Tuning an antibody Fv against a YCII-related domain

The chemical problem at this site was to hold an acidic, glycine-rich loop while also covering a neighbouring patch of aromatic and methionine side chains. Carboxylates need polar partners when they leave water, whereas rings need nonpolar company. The target was a YCII-related domain-containing protein from Microbacteriaceae, and the binder was an antibody Fv. All structures and binding outcomes here were computed rather than measured.

Target sequence: MKVMLVMWSDGSYEGGDAEEDYAAWMRYEESLRTDGVLSDTAQFAEVEHARAVVTSISRHPDAEPQPSPALSGYYLLDVADLDAAADYARRAPLYGTVEVRPIVEY

Starting Fv: VH: QVQLVQSGAEVKKPGASVKVSCKASGYNITKTASHWVRQAPGQGLEWMGRIGKSEDTTKYAPRLQDRVTMTRDTSTSTVYMELSSLRSEDTAVYYCARWIGFFSDNADYWGQGTTVTVSS VL: DVVMTQSPLSLPVTLGQPASISCKSSQSLLVAFRRNALNWFQQRPGQSPRRLIYEASRRDSGVPDRFSGSGSGTDFTLKISRVEAEDVGVYYCMQNRQSPYTFGQGTRLEIK

Here is the predicted structure of the unmutated complex.
């Protein structure tokens, strides 16, 4: 099944070492590749380059939604079930929350 | 607000040691790495090493690893770089710096620099 | 060690004109999320260095938008869209993918 892991940073990271942080994420990403479950990944650009656009048919045309700065990136996985996806999410070296979102398949 | 304040200029003879201090405020030095970078007169930047969150993550540049020691005193929020067996080519401005890693804030912080002169 | 090679080493520029600095690494600087462990620093005369760009293309807080970084893998570029008098100084690329962290030789930007 296809599942998106959505990375939500909580702002609790107090610093660290760039090399160690890079290595932790590279190990995590390589483990996903080795297990054959990684389909796609990206980091979102900084929130000031993001737009929240009200659709032309919205019933709230004057809404001023704001993109969240906490949303940082994603992993798209192909896994056996949600428990497997949750296990991968738990291992992410993120200071925050990983949202596990199954994708509808037809 | 993060601030890094270094000790004053030093003049040393060849073969001596120097210990430069870097007092940090506005963050916890036990939760991030502190880096040391030096710059010889009219030359570029050289990374000397970092003192990590733990001793297992402390790393020194291989060219200096036999002569450099980085320590910290958490009670005074101060990091130290000690360079031994000084040579004339160790004459430089020495900087402490804090650089932040993946998914962290997007600012760096540097000390004001400490001039170390090694002359006979 | 990862070798960082900058060009040009001296860059005279007319005020208001664009400037471009190249940095090449001897190894790929690619990390997770397709990011690159490549930084650009500015050092104005008599000052401590200041980071302008991290992860190849991301501007530090308070850095003007006339500064932009690009590139991936081994080839990187810093661009200044319109050079101002305050931009005089030496620019360094640095990799922080692995110890020892290594800087390019520096590019001296001067107003001609």
């Amino acid at each position: 099944m296809k599942v998106m892991l959505v990375m939500w940073s909580d702002g609790s990271y107090e610093g660290g070492d760039a090399e160690e942080d890079y290595a932790a994420w590279m190990r995590y990403e390589e483990s996903l590749r080795t297990d054959g479950v990684l389909s796609d990944t990206a980091q979102f650009a900084e929130v000031e380059h993001a737009r929240a656009v009200v659709t032309s048919i919205s019933r709230h045309p004057d809404a001023e939604p704001q993109p969240s700065p906490a949303l940082s990136g994603y992993y798209l996985l192909d896994v056996a079930d949600l428990d497997a996806a949750a296990d991968y999410a738990r291992r992410a070296p993120l200071y925050g929350t990983v949202e596990v979102r199954p994708i509808v398949e037809y | 607000q993060v601030q890094l304040v270094q000790s004053g200029a030093e003049v040393k003879k060849p073969g001596a040691s120097v210990k430069v201090s870097c007092k940090a405020s506005g963050y916890n030095i036990t939760k991030t790495a502190s880096h040391w970078v030096r710059q010889a007169p009219g030359q570029g930047l050289e990374w000397m090493g970092r003192i990590g969150k733990s001793e297992d993550t402390t790393k020194y540049a291989p060219r200096l690893q036999d002569r450099v020691t980085m320590t910290r005193d958490t009670s005074t929020s101060t990091v130290y770089m000690e360079l031994s067996s000084l040579r004339s080519e160790d004459t430089a401005v020495y900087y402490c710096a804090r650089w932040i890693g993946f998914f962290s804030d997007n600012a760096d912080y540097w000390g004001q620099g400490t001039t170390v002169t090694v002359s006979s | 060690d990862v070798v960082m090679t900058q060009s040009p080493l001296s860059l005279p520029v007319t005020l208001g004109q664009p400037a471009s600095i190249s940095c090449k690494s001897s190894q790929s600087l690619l990390v997770a999320f397709r990011r690159n462990a490549l930084n650009w620093f500015q050092q104005r005369p008599g000052q401590s260095p200041r980071r302008l760009i991290y992860e190849a293309s991301r501007r530090d807080s308070g850095v003007p938008d006339r500064f932009s970084g690009s590139g991936s893998g081994t080839d990187f570029t810093l661009k200044i869209s319109r050079v101002e008098a305050e931009d005089v100084g030496v620019y360094y690329c640095m990799q922080n993918r692995q110890s020892p962290y290594t800087f390019g030789q520096g590019t001296r930007l001067e107003i001609k």

Numbering runs sequentially along each chain, not by an antibody scheme. In the starting model, heavy-chain Lys31 and Arg50 formed salt bridges along the target's acidic stretch, while heavy-chain Phe102 and Phe103 and light-chain Phe33 gathered around target Trp25. Each trial mutated the best design so far, the incumbent.

In trial 1, light-chain F33L+S57N was predicted to bind more tightly than the starting design and became the incumbent. Light-chain Leu33, in CDR-L1, kept most of the phenylalanine's packing, including target Met7, Trp25 and Tyr75, and added a main-chain hydrogen bond with target Gln43. Light-chain position 57 had no persistent contact either way. The smaller side chain may have let the backbones meet, although the mutations were not tested apart.

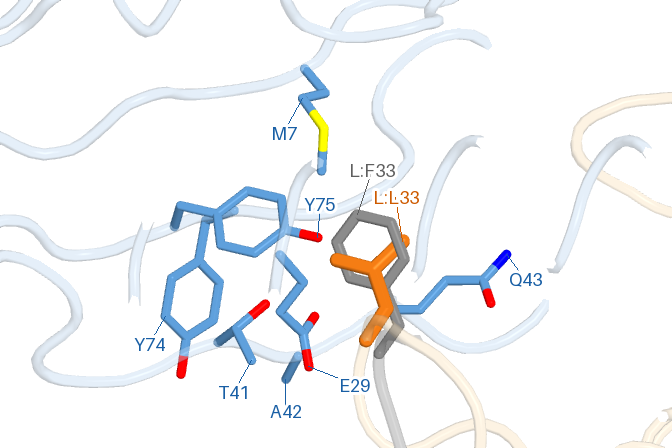
Light-chain F33L near target Met7, Gln43 and Tyr75, with the old side chain gray, the new one orange and target residues blue. Here and below, any dashes link polar atoms that lie close in one sampled model; the text counts only contacts that most of the models share.

Trial 2 made light-chain L33F+R34G+N57S+R97I, and the predicted effect on binding was detrimental. Restoring phenylalanine removed the main-chain bond to target Gln43. Glycine gave up light-chain Arg34's salt bridge to target Asp40 and hydrogen bond to the Thr41 backbone, and light-chain Ile97 lost the packing on target Met26. The cost could not be assigned to any one mutation.

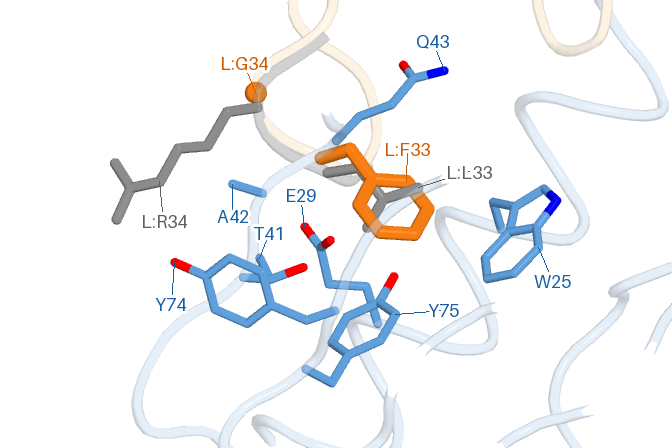
Light-chain L33F+R34G near target Trp25, Thr41 and Gln43.

With heavy-chain F103L in place in trial 3, the Fv was predicted to outbind the incumbent, and the mutation was kept. The CDR-H3 phenylalanine had rested against target Trp25, Ser72 and Leu94; leucine lay against Gln43 instead. Heavy-chain Phe102 traded target Tyr22 for Tyr13, which heavy-chain Asp105 also reached. Perhaps a smaller hydrophobe let the loop settle more comfortably.

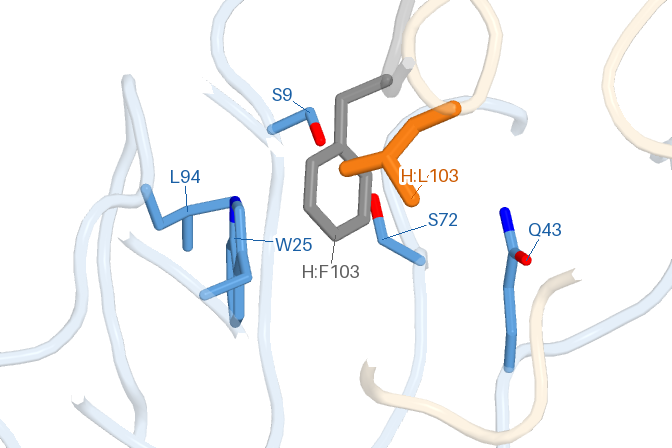
Heavy-chain F103L among target Trp25, Gln43, Ser72 and Leu94.

Relative to the incumbent, heavy-chain D105S in trial 4 made the modelled interaction weaker. Serine lost the aspartate's packing on target Tyr13, and heavy-chain Arg98 let go of the target Glu14 backbone. Despite the acidic surroundings, the aspartate seemed useful, possibly in shaping CDR-H3.

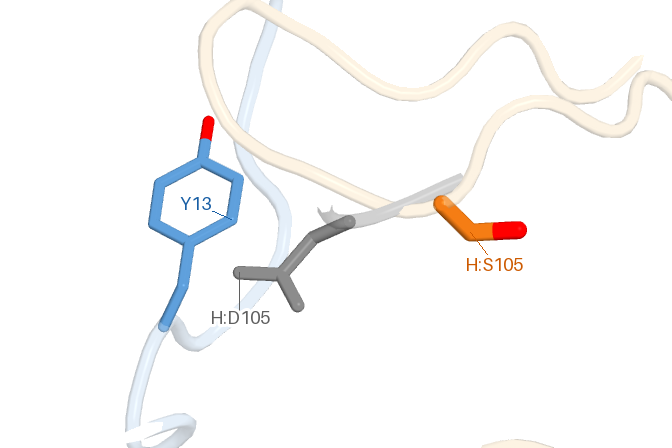
Heavy-chain D105S beside target Tyr13.

Trial 5 set heavy-chain W99L against the incumbent, and its computed binding was inferior. Neither side chain made lasting contact with the target, yet heavy-chain Arg98, Ile100 and Asp105 lost contacts with target Tyr13 or Glu14. The tryptophan probably supported CDR-H3 from within the antibody.

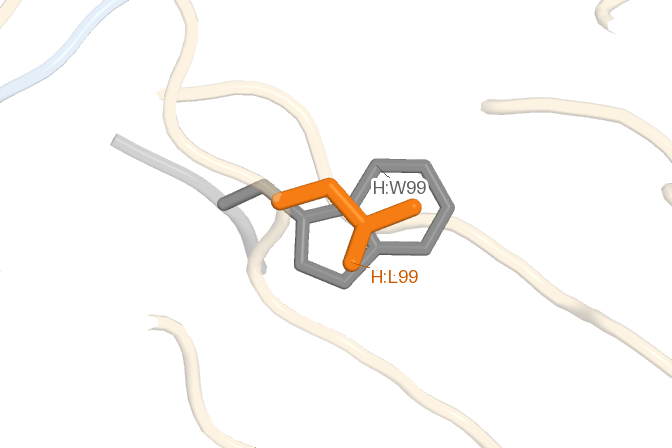
Heavy-chain W99L, with no target residue near enough to be drawn.

The heavy-chain L103D variant of trial 6 was expected to bind less tightly than the incumbent. Aspartate lay against target Tyr13 rather than Gln43, and hydrogen bonds to the target backbone at Glu14 and Gly16 disappeared. A carboxylate is costly to bury and likely disturbed a loop that sat better with a hydrophobe here.

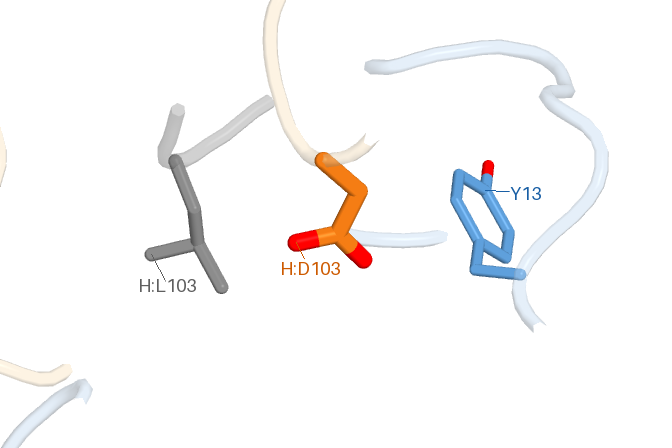
Heavy-chain L103D beside target Tyr13, with the old binder laid onto the new pose.

In trial 7, the predicted effect of heavy-chain T32Q + light-chain S99Y was severely detrimental. Heavy-chain Thr32 had touched target Gly15 and hydrogen-bonded to the Gly16 backbone, while light-chain Ser99 had bonded to target Glu19. The variant could not be placed reliably, so its contacts were unknown. Either larger side chain might have crowded these close approaches.

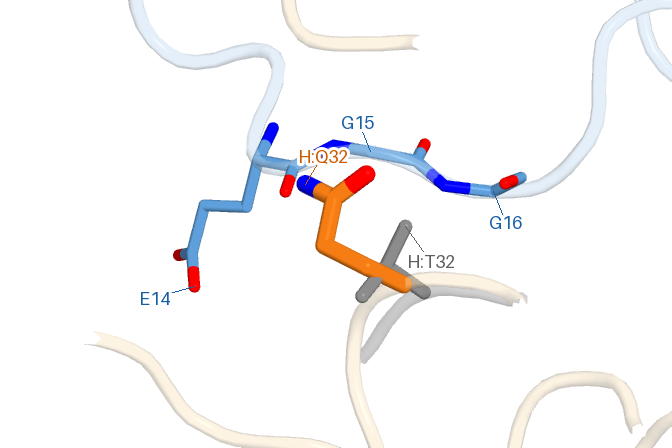
Heavy-chain T32Q near target Glu14, Gly15 and Gly16, with the variant laid onto the earlier design's pose.

With heavy-chain R50K+I100K and light-chain R58N+R97I in trial 8, the modelled Fv appeared to outbind the incumbent, and all four were carried forward. Heavy-chain Lys50 preserved the salt bridges to target Asp17 and Glu19, and light-chain Ile97 kept the packing on target Met26. Heavy-chain Lys100 left target Tyr13 and Gly15 and merely grazed Ala18, while light-chain Asn58 gave up a bond to the target Phe44 backbone. Meanwhile, heavy-chain Phe102 gained a backbone hydrogen bond to target Asp21 and regained Tyr22, and heavy-chain Leu103 reached target Trp25. That reseating may explain the gain, but no single mutation could be credited.

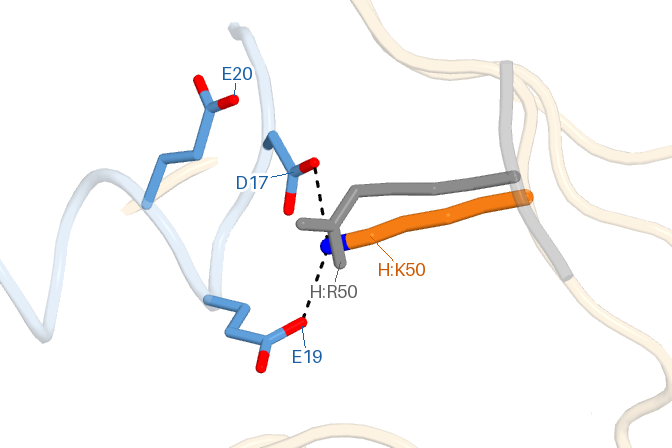
Heavy-chain R50K near target Asp17, Glu19 and Glu20.

Compared with this incumbent, light-chain R34W in trial 9 made the predicted interaction much weaker. Tryptophan still lay against target Thr41 and Ala42 but lacked arginine's hydrogen bond to the Thr41 backbone. Next door, light-chain Ala32 and Leu33 came off target Trp25, and the leucine also left target Tyr75, suggesting that the bulky indole displaced CDR-L1.

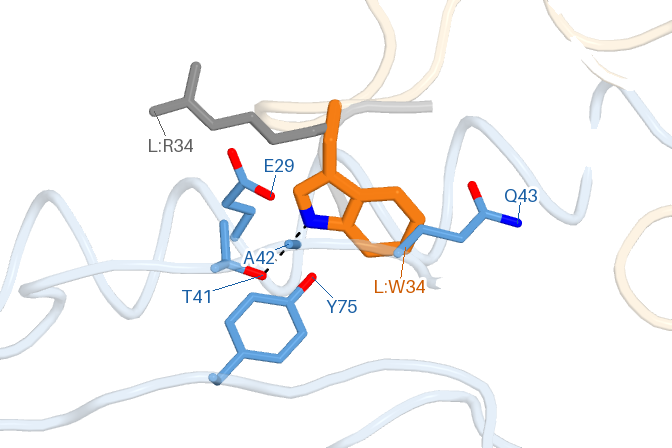
Light-chain R34W near target Thr41, Ala42 and Tyr75.

When light-chain S99T was set against the incumbent in trial 10, its computed binding was indistinguishable, and serine stayed. Threonine kept the backbone and side-chain hydrogen bonds to target Glu19 and added some packing there. Either small hydroxyl residue apparently served this CDR-L3 position.

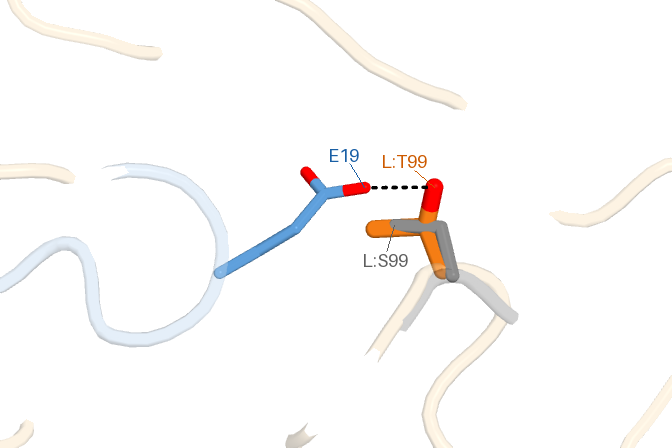
Light-chain S99T beside target Glu19.

Heavy-chain L103I, in trial 11, was predicted to bind about as well as the incumbent and was not adopted. Both isomers packed against target Trp25 and Ser72, so the position of the branch seemed to matter little.

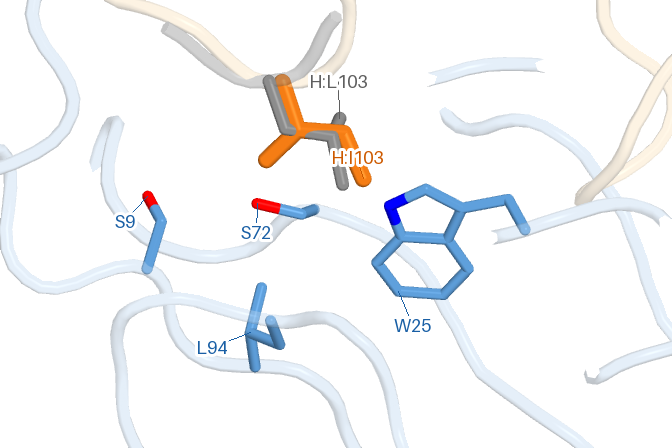
Heavy-chain L103I among target Ser9, Trp25, Ser72 and Leu94.

In trial 12, the computed effect of light-chain R34G was favorable, giving a new incumbent. Glycine surrendered arginine's hydrogen bond and packing, only brushing target Thr41, Ala42 and Gln43, while heavy-chain Asn106 gained a bond to the target Gly15 backbone. The local contacts did not explain the gain; glycine may have relieved crowding or allowed an easier turn. Its presence in trial 2 shows how a useful mutation can hide in a losing combination, although the background also differed.

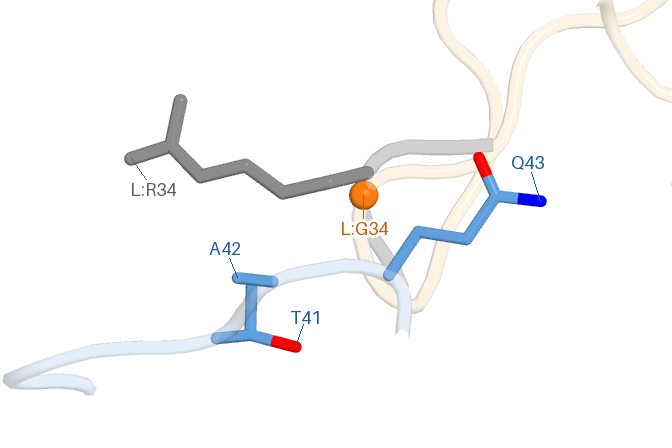
Light-chain R34G near target Thr41, Ala42 and Gln43.

With light-chain S99R in trial 13, the Fv was predicted to underperform the incumbent by a wide margin. Arginine formed salt bridges with target Glu19 and Glu20 but lost serine's hydrogen bonds to Glu19. Heavy-chain Thr32 slipped from target Gly16 toward Gly15, and heavy-chain Lys31 lost its salt bridge to target Glu14. Accommodating the long side chain seemingly pushed the acidic loop out of register.

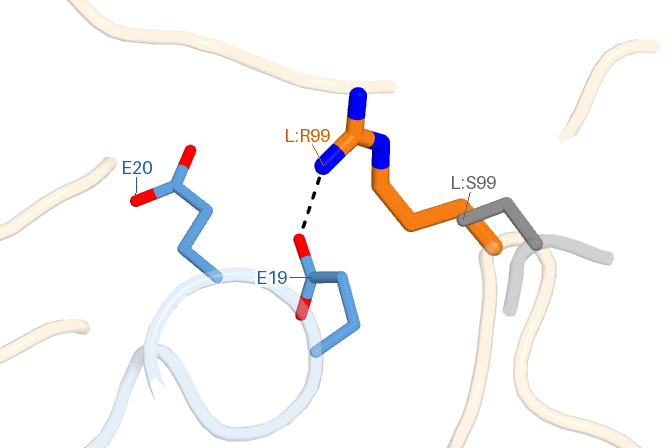
Light-chain S99R beside target Glu19 and Glu20.

Relative to the incumbent, heavy-chain F102L with light-chain N57A+R59Y+Y101N in trial 14 made the modelled interaction far weaker. Heavy-chain Leu102 retained target Tyr22 and Trp25 but lost Asp21. On the light chain, Ala57 dropped the hydrogen bond that asparagine had by then formed with target Gln43, Tyr59 exchanged salt bridges to target Glu46 and Glu48 for packing on His49, and Asn101 no longer reached target Glu19. Any of these losses could have contributed.

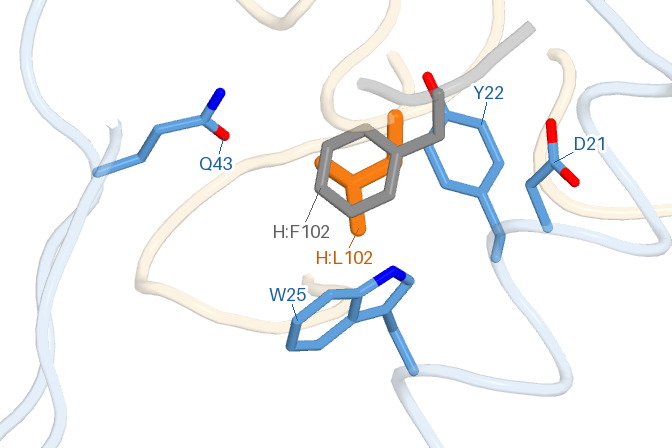
Heavy-chain F102L near target Asp21, Tyr22 and Trp25.

Trial 15 compared heavy-chain K50H with the incumbent and found its predicted binding inferior. Histidine hydrogen-bonded to target Asp17 in place of lysine's salt bridges to Asp17 and Glu19, and heavy-chain Lys31 lost its bridge to target Glu14. Shorter and mostly neutral, histidine probably could not serve both carboxylates as lysine and arginine had.

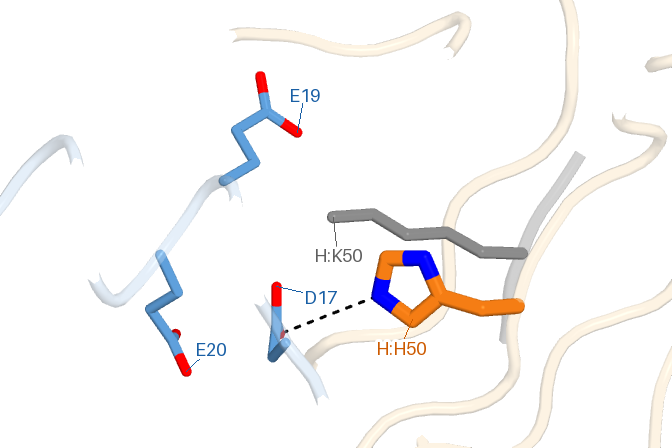
Heavy-chain K50H near target Asp17, Glu19 and Glu20.

The best design overall came from trial 12 and was predicted to bind far better than the start, with a confidently modelled interface. It carried heavy-chain R50K+I100K+F103L and light-chain F33L+R34G+S57N+R58N+R97I.

Final Fv: VH: QVQLVQSGAEVKKPGASVKVSCKASGYNITKTASHWVRQAPGQGLEWMGKIGKSEDTTKYAPRLQDRVTMTRDTSTSTVYMELSSLRSEDTAVYYCARWKGFLSDNADYWGQGTTVTVSS VL: DVVMTQSPLSLPVTLGQPASISCKSSQSLLVALGRNALNWFQQRPGQSPRRLIYEANNRDSGVPDRFSGSGSGTDFTLKISRVEAEDVGVYYCMQNIQSPYTFGQGTRLEIK

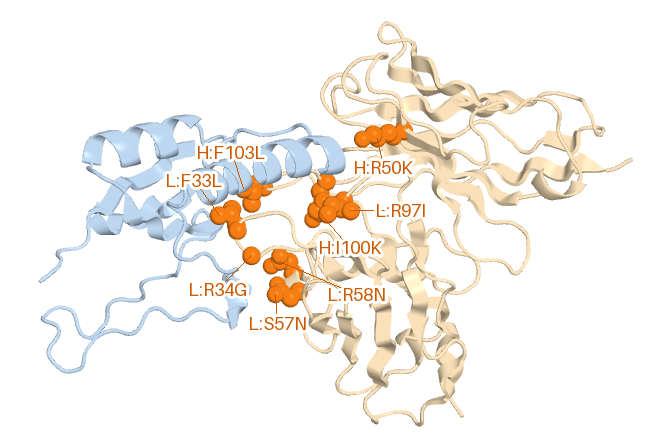
The whole final complex, with the target pale blue, the binder pale orange and side chains that differ from the start as orange spheres.

Along the target's acidic stretch, the predictions favored well-placed cations and close hydrogen bonds: heavy-chain Lys31 facing target Glu14, a long positive side chain at heavy-chain 50 for target Asp17 and Glu19, and serine or threonine at light-chain 99. Heavy-chain Thr32 and light-chain Tyr101 completed that grip, while light-chain Asn57 and Arg59 held target Gln43, Glu46 and Glu48, though none of these four was tested alone. Around target Trp25, the favored arrangement had heavy-chain Phe102, a medium aliphatic residue at heavy-chain 103, and light-chain Leu33 followed by glycine, with heavy-chain Trp99 and Asp105 retained as likely loop supports. The predictions disfavored tryptophan at light-chain 34, large residues at light-chain 99, aspartate at heavy-chain 103 and histidine at heavy-chain 50. Even on so acidic a target, a new salt bridge did not appear to repay disturbing the fit of the loops.